# Reading a nanobody interface on a helix-turn-helix regulator

The target is a helix-turn-helix transcriptional regulator from Mediterraneibacter, and the binder is a nanobody. Residues are numbered sequentially along each chain shown.

Target sequence: MLEYKSTEQFLHDYRKYLNEKGITNAHVARKMNISPQQLQNIFKKKQLNIIDLKKLCNAIDLEFIIDIKARE

Starting nanobody: QVQLVESGGGLVQAGGSLRLSCAASGYTSSIDNMGWFRQAPGKEREGVAAMYWDDGYALYADSVKGRFTISRDKGKNTVYLQMDSLKPEDTATYYCAAITDEPDYRGKRHWGQGTQVTVSS

Predicted complex (target, then binder):
Amino acid sequence: MLEYKSTEQFLHDYRKYLNEKGITNAHVARKMNISPQQLQNIFKKKQLNIIDLKKLCNAIDLEFIIDIKARE
Amino acid sequence: QVQLVESGGGLVQAGGSLRLSCAASGYTSSIDNMGWFRQAPGKEREGVAAMYWDDGYALYADSVKGRFTISRDKGKNTVYLQMDSLKPEDTATYYCAAITDEPDYRGKRHWGQGTQVTVSS
Repeated sequence: MLEYKSTEQFLHDYRKYLNEKGITNAHVARKMNISPQQLQNIFKKKQLNIIDLKKLCNAIDLEFIIDIKARE
Repeated sequence: QVQLVESGGGLVQAGGSLRLSCAASGYTSSIDNMGWFRQAPGKEREGVAAMYWDDGYALYADSVKGRFTISRDKGKNTVYLQMDSLKPEDTATYYCAAITDEPDYRGKRHWGQGTQVTVSS
């Protein structure tokens, strides 16, 4: 399970997940319909929007879920 | 298609250091990343460190972070693992691994033969 705590940690964990599953950067770029350079630019971002997060997850068949809970 | 040859293993006392090397040969232009796995007797093979080939981004297992450093020499198609502050728990066969991009959108993982690292107390 990948968890978003910060952009840097998420991208680290995402790339670690790719490595563990044997999924290449080229595969992710093809699934997202972007160039390899555009994917590298995403990996360098200091912030990711929800659209980017959803696209990255969809590229490797992960369900993107946001859960908002009331504070008690 | 891609051959991986490890070297640098051995016997070392706890607190010591070793440096592993892994050279890739054959069809190396499709390498996405290279790295290291290890397997102790009776345990499953686990990832230790990996490096993405084009930008040098490094990944580490939590158990080795801060003690091990992965690096590469692209010109020699070689990845290195500097292992410092070694513990008896690091005793394992260390395997070089590479992932290549394949025409059918699948990554293919290649393994070296392994090199033994033994850390004595």

The structures and the effects on binding described here are all computed, not measured: each verdict reflects how a structure prediction model judged the interface.

## CDR2 and CDR3 at the target surface

The first variant changes one CDR2 residue in the binder: Y52→I. In the starting design, Y52 packs on the target's R15 and N25, and its side chain hydrogen-bonds to the backbone of R15. The predicted outcome for binding is a decline, so the starting design stays the best so far. The model finds no reliable placement for the variant, which leaves its new contacts unknown. Isoleucine is greasy and has no hydroxyl, so it cannot replace tyrosine's hydrogen bond, which may be part of the problem.

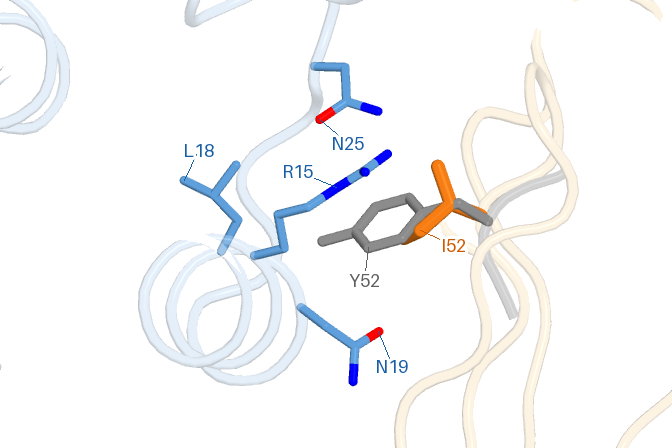
Y52→I with target residues R15, L18, N19 and N25; the old side chain is gray, the new one orange and the target blue. Throughout, dashed lines are the polar contacts of just the one model drawn; some don't hold up in repeat predictions, and the text doesn't count them.

The next variant moves to CDR3, with R109→Q. The arginine's side chain hydrogen-bonds to the backbone of N19 and E20 on the target. Predicted effect on affinity: none to speak of, and the swap is not carried forward. Q109 gives up those hydrogen bonds and packs on the target's G22 instead. Elsewhere, the binder's R106 gains backbone hydrogen bonding to T24, and D32 packs on N25. These gains may offset the loss, and glutamine at least keeps the position polar.

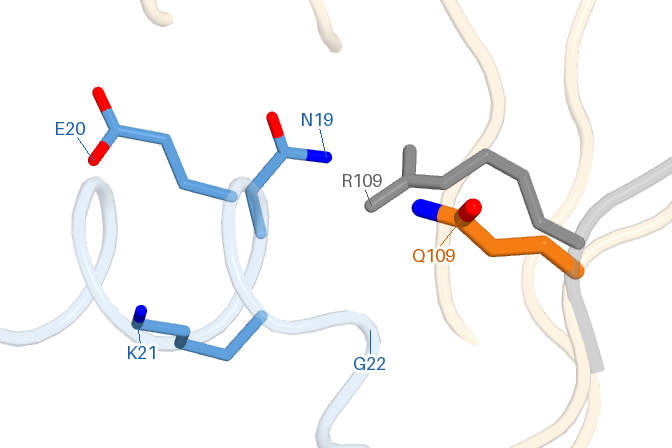
R109→Q with target residues N19, E20, K21 and G22.

Back at position 52, the swap is Y52→A, which trims the same tyrosine to a small stub. With this change made, binding to the target is predicted to be better, and A52 becomes part of the best design so far. Alanine comes only lightly near R15, so the direct contacts of Y52 are gone. The binder's R106 now packs on H27 and forms backbone hydrogen bonds with T24. Those gains may compensate, but the contacts don't fully explain why a smaller residue should come out ahead.

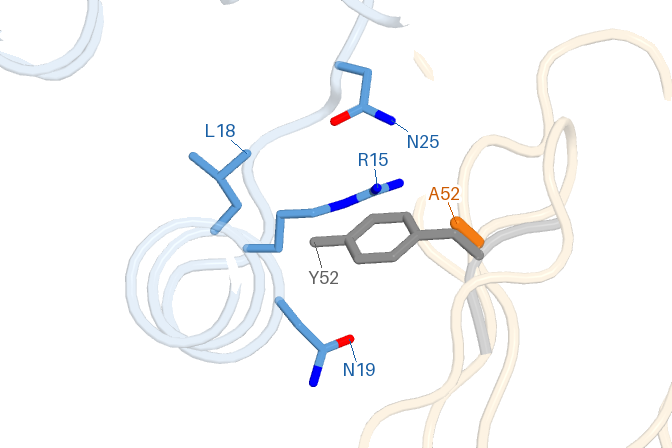
Y52→A with target residues R15, L18, N19 and N25.

In CDR3, T100→A removes a hydroxyl from a binder residue that sits near the target's T24 but makes little contact with it. Within the binder, this change is not expected to alter affinity for the target, and the best design so far keeps T100. A100 is just as marginal. Around it, D101 loses its hydrogen bond to T24, while D32 packs on N25 and hydrogen-bonds to the backbone of A26. Since residue 100 does so little in either form, a neutral result is reasonable.

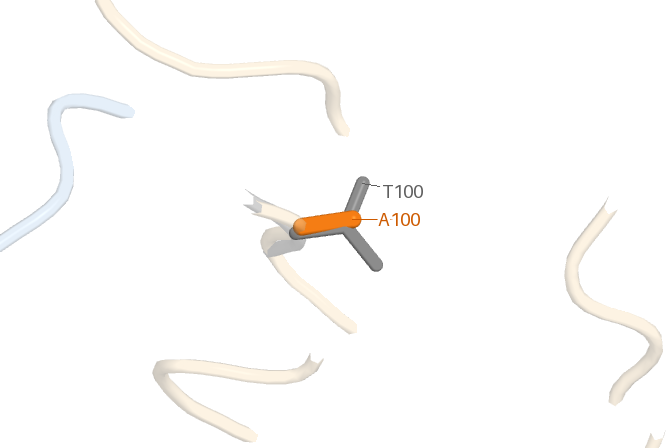
T100→A, with no target residue close enough to be drawn.

## CDR2 around R15 and H12

Now a charged CDR2 residue is changed in the binder: D55→S. D55 forms a salt bridge with the target's R15. The predicted outcome is a large decline, and D55 stays. S55 hydrogen-bonds to Q40 instead, but the neighboring D54 loses its own hydrogen bond to Q40, and Y57 loses one to H12. The likeliest reason is charge: serine is polar but neutral, so it cannot pair with a positive arginine.

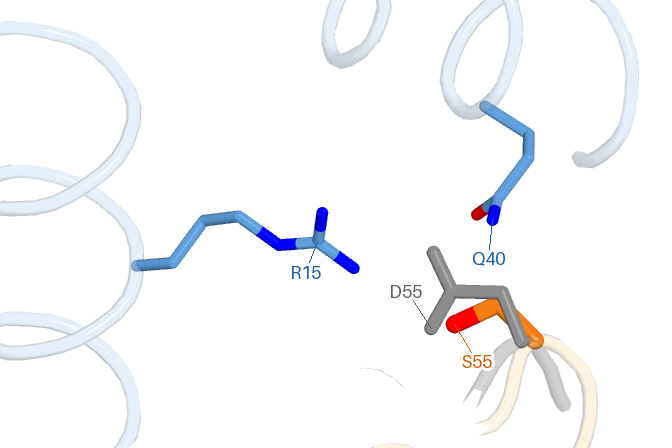
D55→S with target residues R15 and Q40.

The next variant makes two swaps, A52→T in CDR2 and G107→L in CDR3. A52 lies near R15, and G107 lies near G22 and T24, both with only slight contact. Predicted effect on affinity: strongly detrimental, so neither swap is kept. The model no longer places the interface with any confidence, so the new contacts can't be read. Both side chains grow, the one at 107 far more, but this variant can't say which swap does the damage.

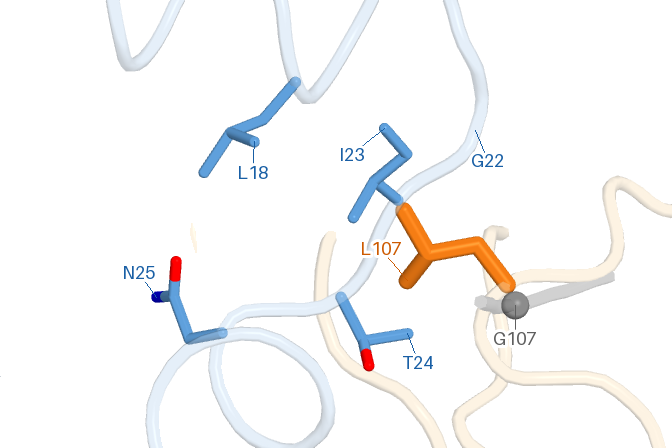
G107→L, laid onto the earlier design's pose, with target residues L18, G22, I23, T24 and N25.

Position 55 comes up again with D55→V, a swap from an acid to a greasy side chain where the binder meets R15. If it is made, binding to the target is likely to be much poorer by the model's reckoning, and D55 is retained. No dependable pose emerges. Valine can neither carry a charge nor hydrogen-bond through its side chain, so losing the partner for R15 is again the probable cause.

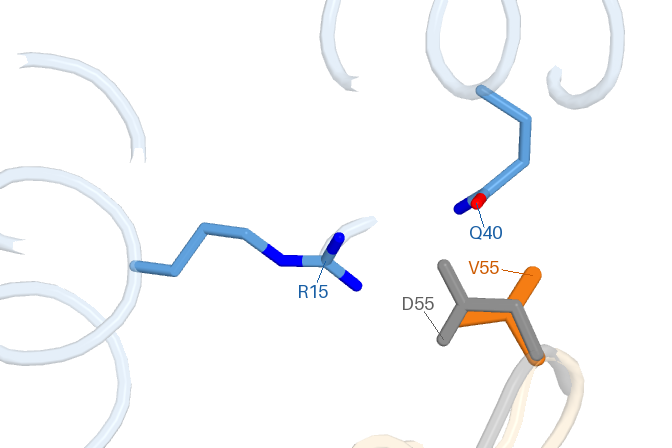
D55→V, laid onto the earlier design's pose, with target residues R15 and Q40.

Two residues along, the swap is Y57→H. Y57 packs on the target's R15 and hydrogen-bonds to H12. This change is predicted to decrease the binder's affinity for the target, and the tyrosine stays. H57 still packs on R15 but no longer hydrogen-bonds to H12, and nearby L59 stops packing on N19. Histidine is aromatic too, so the lost hydrogen bond is a more likely culprit than any loss of ring character.

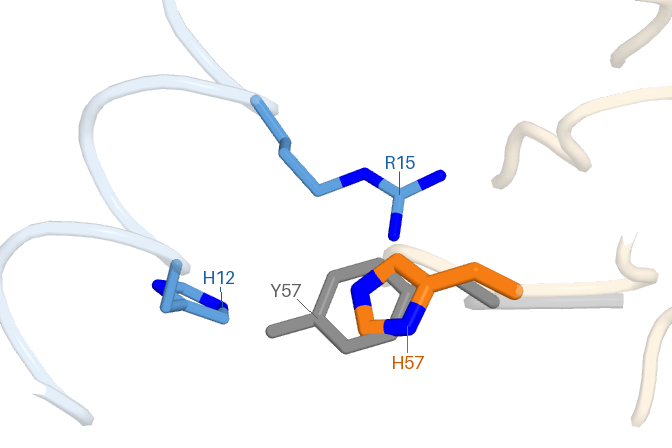
Y57→H with target residues H12 and R15.

## CDR1 and the CDR3 loop

This variant changes the binder in two places: N33→T in CDR1 and D101→E in CDR3. N33 sits close to N19 with little contact. D101 does more, with a salt bridge to R30, a hydrogen bond to T24, and packing on T24 and A26. The outcome for binding is predicted to be a decline, and both original residues stay. E101 keeps the salt bridge and the packing on A26 but loses its contacts with T24. The longer acid may fit less well there, though T33 could share the blame.

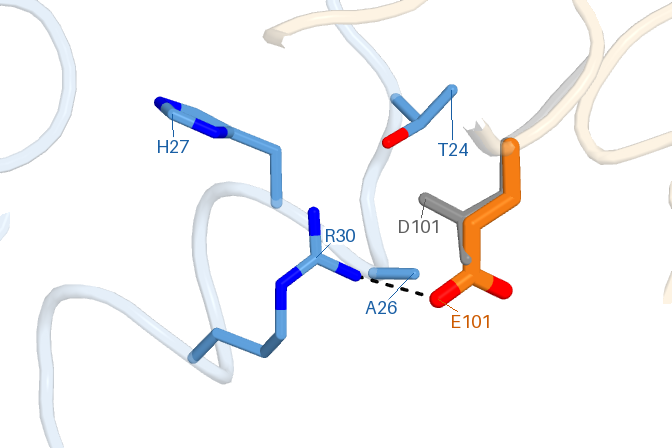
D101→E with target residues T24, A26, H27 and R30.

Another pair follows: N33→S in CDR1 and Y105→L in CDR3. N33 is still a light neighbor of N19, while Y105 uses its backbone to hydrogen-bond to H27. Predicted effect on affinity: beneficial, and S33 and L105 both enter the best design so far. Yet S33 touches N19 no more than before, and L105 comes only lightly near H27 and R30, without the backbone hydrogen bond. The binder's L59 gains packing on R15. The contacts don't explain the improvement, and nothing here separates the two swaps.

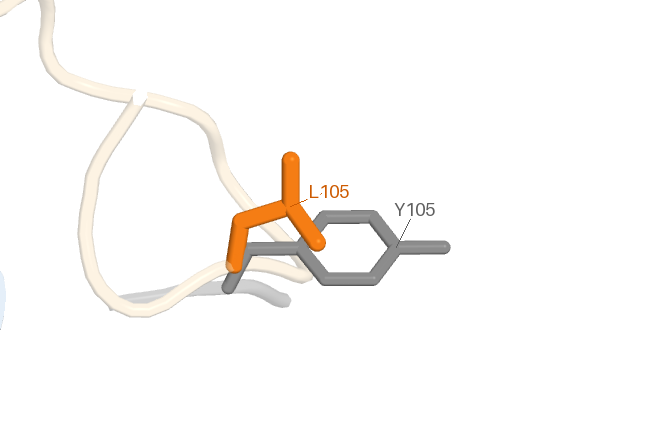
Y105→L, with no target residue close enough to be drawn.

G107→L now appears by itself, in the design that carries A52, S33 and L105. G107 is the small residue beside G22 and T24. If the swap is made, binding is predicted to be far poorer, and the glycine stays. The interface again has no trustworthy placement. Leucine puts a bulky side chain where there was none, so crowding against the target or within the loop is a fair guess.

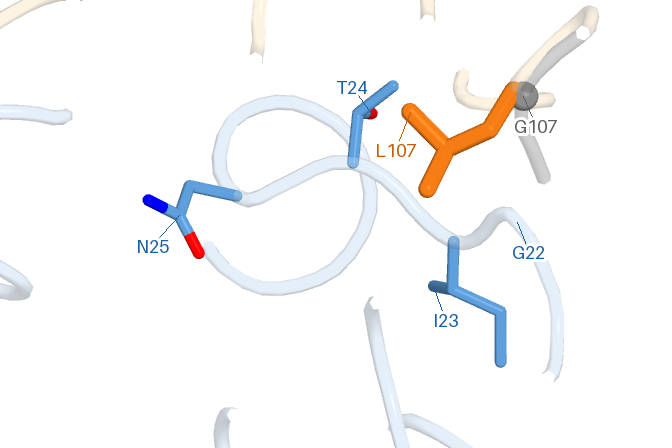
G107→L, laid onto the earlier design's pose, with target residues G22, I23, T24 and N25.

## Charge across the interface

At position 57, the swap is Y57→R, replacing the tyrosine that hydrogen-bonds to H12 and packs on R15. Within the binder, this change is predicted to decrease affinity for the target by a wide margin, so Y57 remains. The variant gets no reliable pose. Arginine brings a positive charge next to the target's own R15, and repulsion between the two is a likely reason.

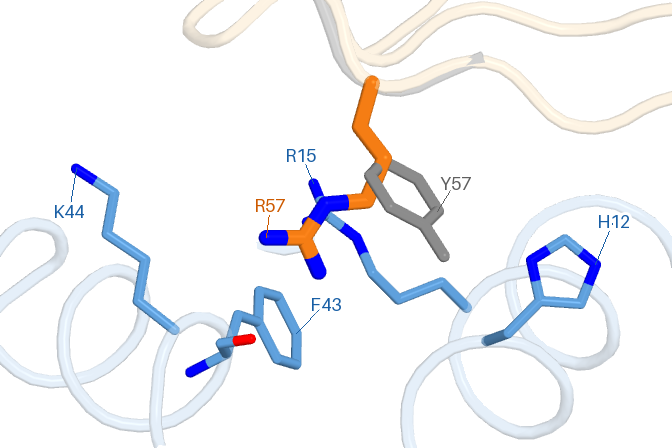
Y57→R, laid onto the earlier design's pose, with target residues H12, R15, F43 and K44.

Then a charge is reversed in CDR3: D101→K. In the best design so far, D101 packs on A26 and forms a salt bridge with R30. The predicted outcome for binding is a steep decline, and D101 stays. K101 packs on T24, and L105 picks up contacts with T24, A26 and R30, but R106 loses its packing on I23 and its backbone hydrogen bonds with T24. Trading an attraction to R30 for a like charge probably drives the result.

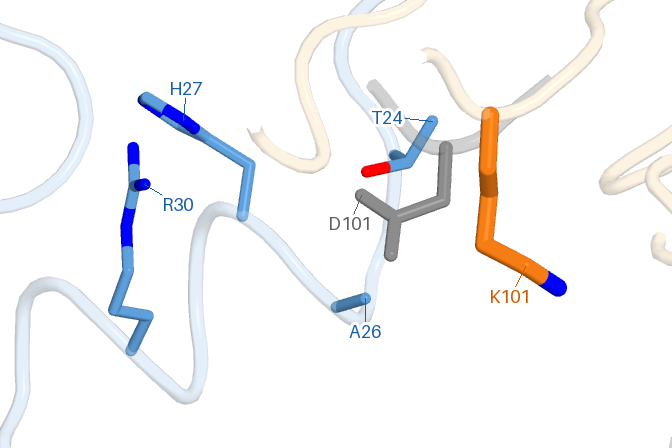
D101→K with target residues T24, A26, H27 and R30.

In CDR1, D32→L replaces an acid that packs on the target's T24 and hydrogen-bonds, through its side chain, to the backbone of N25. Predicted effect on affinity: severely detrimental, and the aspartate is kept. The model can't settle on a pose. Leucine's side chain has no way to make that hydrogen bond, which is the simplest explanation.

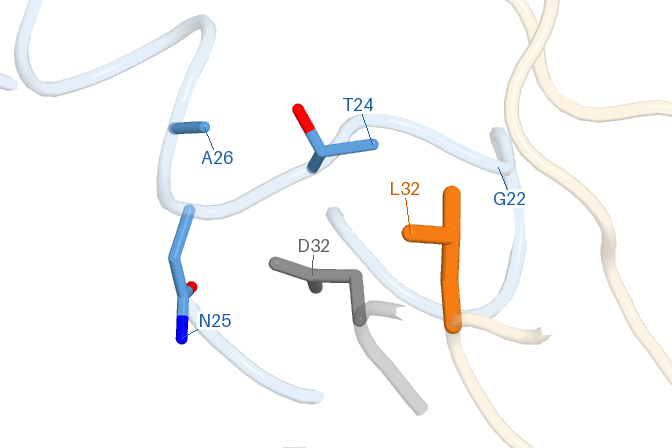
D32→L with target residues G22, T24, N25 and A26.

R109→E revisits the CDR3 arginine whose side chain hydrogen-bonds to the backbone of N19 and E20. With this swap, binding is likely to be much poorer, the model suggests, and R109 stays. Again the pose is unreliable. Neutral glutamine made little difference here, so the negative charge itself, close to the target's E20, is the likelier fault.

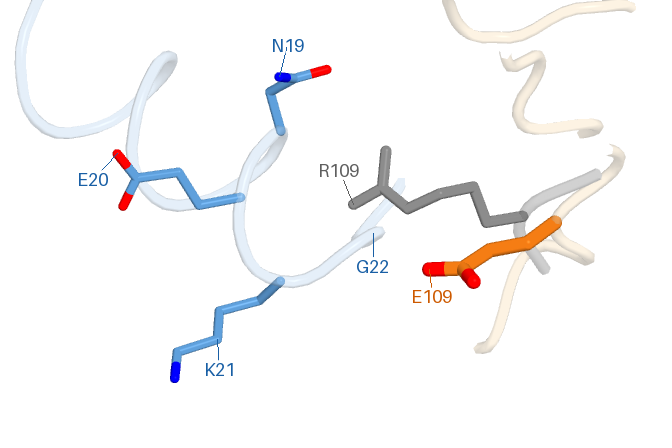
R109→E, laid onto the earlier design's pose, with target residues N19, E20, K21 and G22.

## Position 52 and the tip of CDR3

The swap A52→Y returns a tyrosine to CDR2, this time alongside S33 and L105. A52 is only a light neighbor of R15. The change is predicted to increase the binder's affinity for the target, and Y52 joins the best design so far. It packs on R15 and N25 and hydrogen-bonds to the backbone of R15, while S33 gains a hydrogen bond to N19. These contacts fit the gain, but they don't explain why alanine was favored earlier. The surrounding residues may matter.

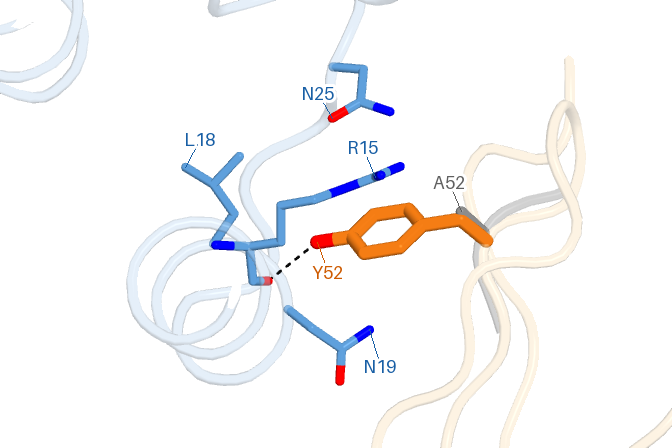
A52→Y with target residues R15, L18, N19 and N25.

Two CDR3 swaps come together next: L105→N and G107→Y. L105 lies lightly against H27 and R30, and G107 against G22 and T24. The predicted outcome for binding is a large decline, so both residues stay as they were. N105 packs on and hydrogen-bonds to R30, and Y107 packs on G22, I23, T24 and H27. However, R106 loses its packing on I23 and its backbone hydrogen bonds with T24. Bulk at 107 is a suspect, given the leucine result, but the share due to N105 is unknown.

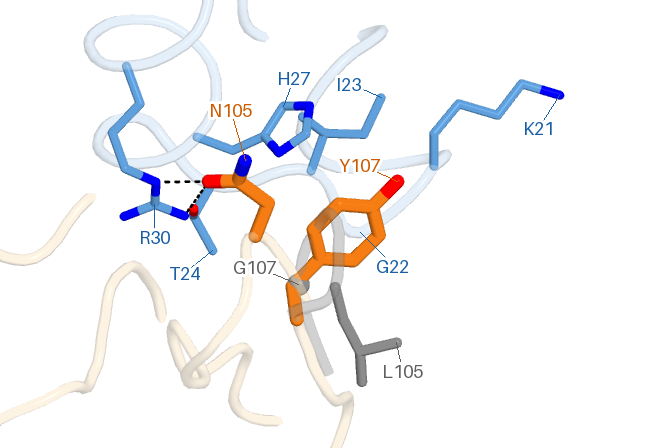
G107→Y and L105→N with target residues K21, G22, I23, T24, H27 and R30.

R106→P changes a residue that packs on I23 and H27, forms backbone hydrogen bonds with T24, and reaches the backbone of I60 with its side chain. Predicted effect on affinity: none expected, and R106 is kept. P106 preserves the packing and the hydrogen bonding with T24, losing only the link to I60. Y57 also gains packing on H12, and the backbone of E102 hydrogen-bonds to R30. With most contacts intact, a neutral result makes sense.

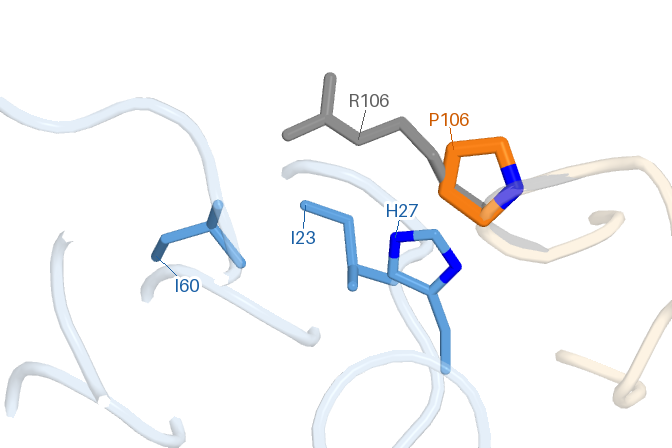
R106→P with target residues I23, H27 and I60.

The overall best is therefore the design with S33, L105 and the restored Y52. It differs from the start only by N33→S and Y105→L, and is predicted to bind far better.

Final nanobody: QVQLVESGGGLVQAGGSLRLSCAASGYTSSIDSMGWFRQAPGKEREGVAAMYWDDGYALYADSVKGRFTISRDKGKNTVYLQMDSLKPEDTATYYCAAITDEPDLRGKRHWGQGTQVTVSS

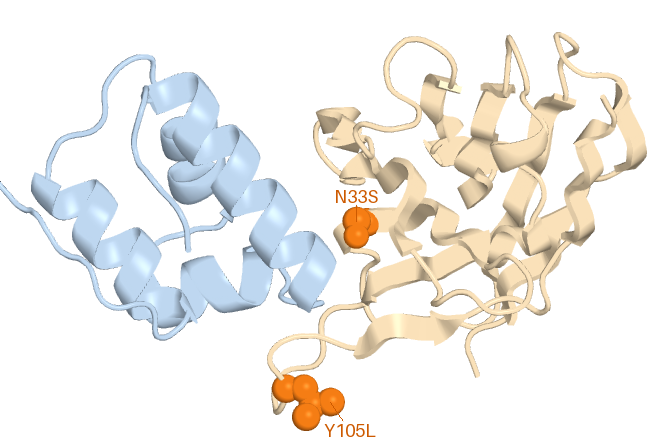
The whole final complex, with the target pale blue, the binder pale orange and the side chains that differ from the start shown as orange spheres.

## What this target wants from a binder

The predictions favor acids facing the target's arginines. D55 pairs with R15, and neither a neutral polar nor a greasy replacement holds up. D101 pairs with R30, and a positive charge there is strongly disfavored. Glutamate looks weaker than aspartate, although that test included a second swap. D32 also earns its place, through its link to the backbone of N25.

At 57, they favor tyrosine, which can both pack on R15 and hydrogen-bond to H12; histidine does worse and arginine much worse. At 109, arginine or neutral glutamine is acceptable, but a negative charge is not. Position 107 favors glycine: leucine fails alone, and tyrosine fails alongside another swap.

Position 52 depends on its surroundings. Tyrosine is favored in the final design, alanine was favored in the starting one, and isoleucine did poorly there. S33 and L105 are worth keeping as a pair, since their separate effects are unknown. Positions 100 and 106 look more forgiving, at least toward alanine and proline respectively.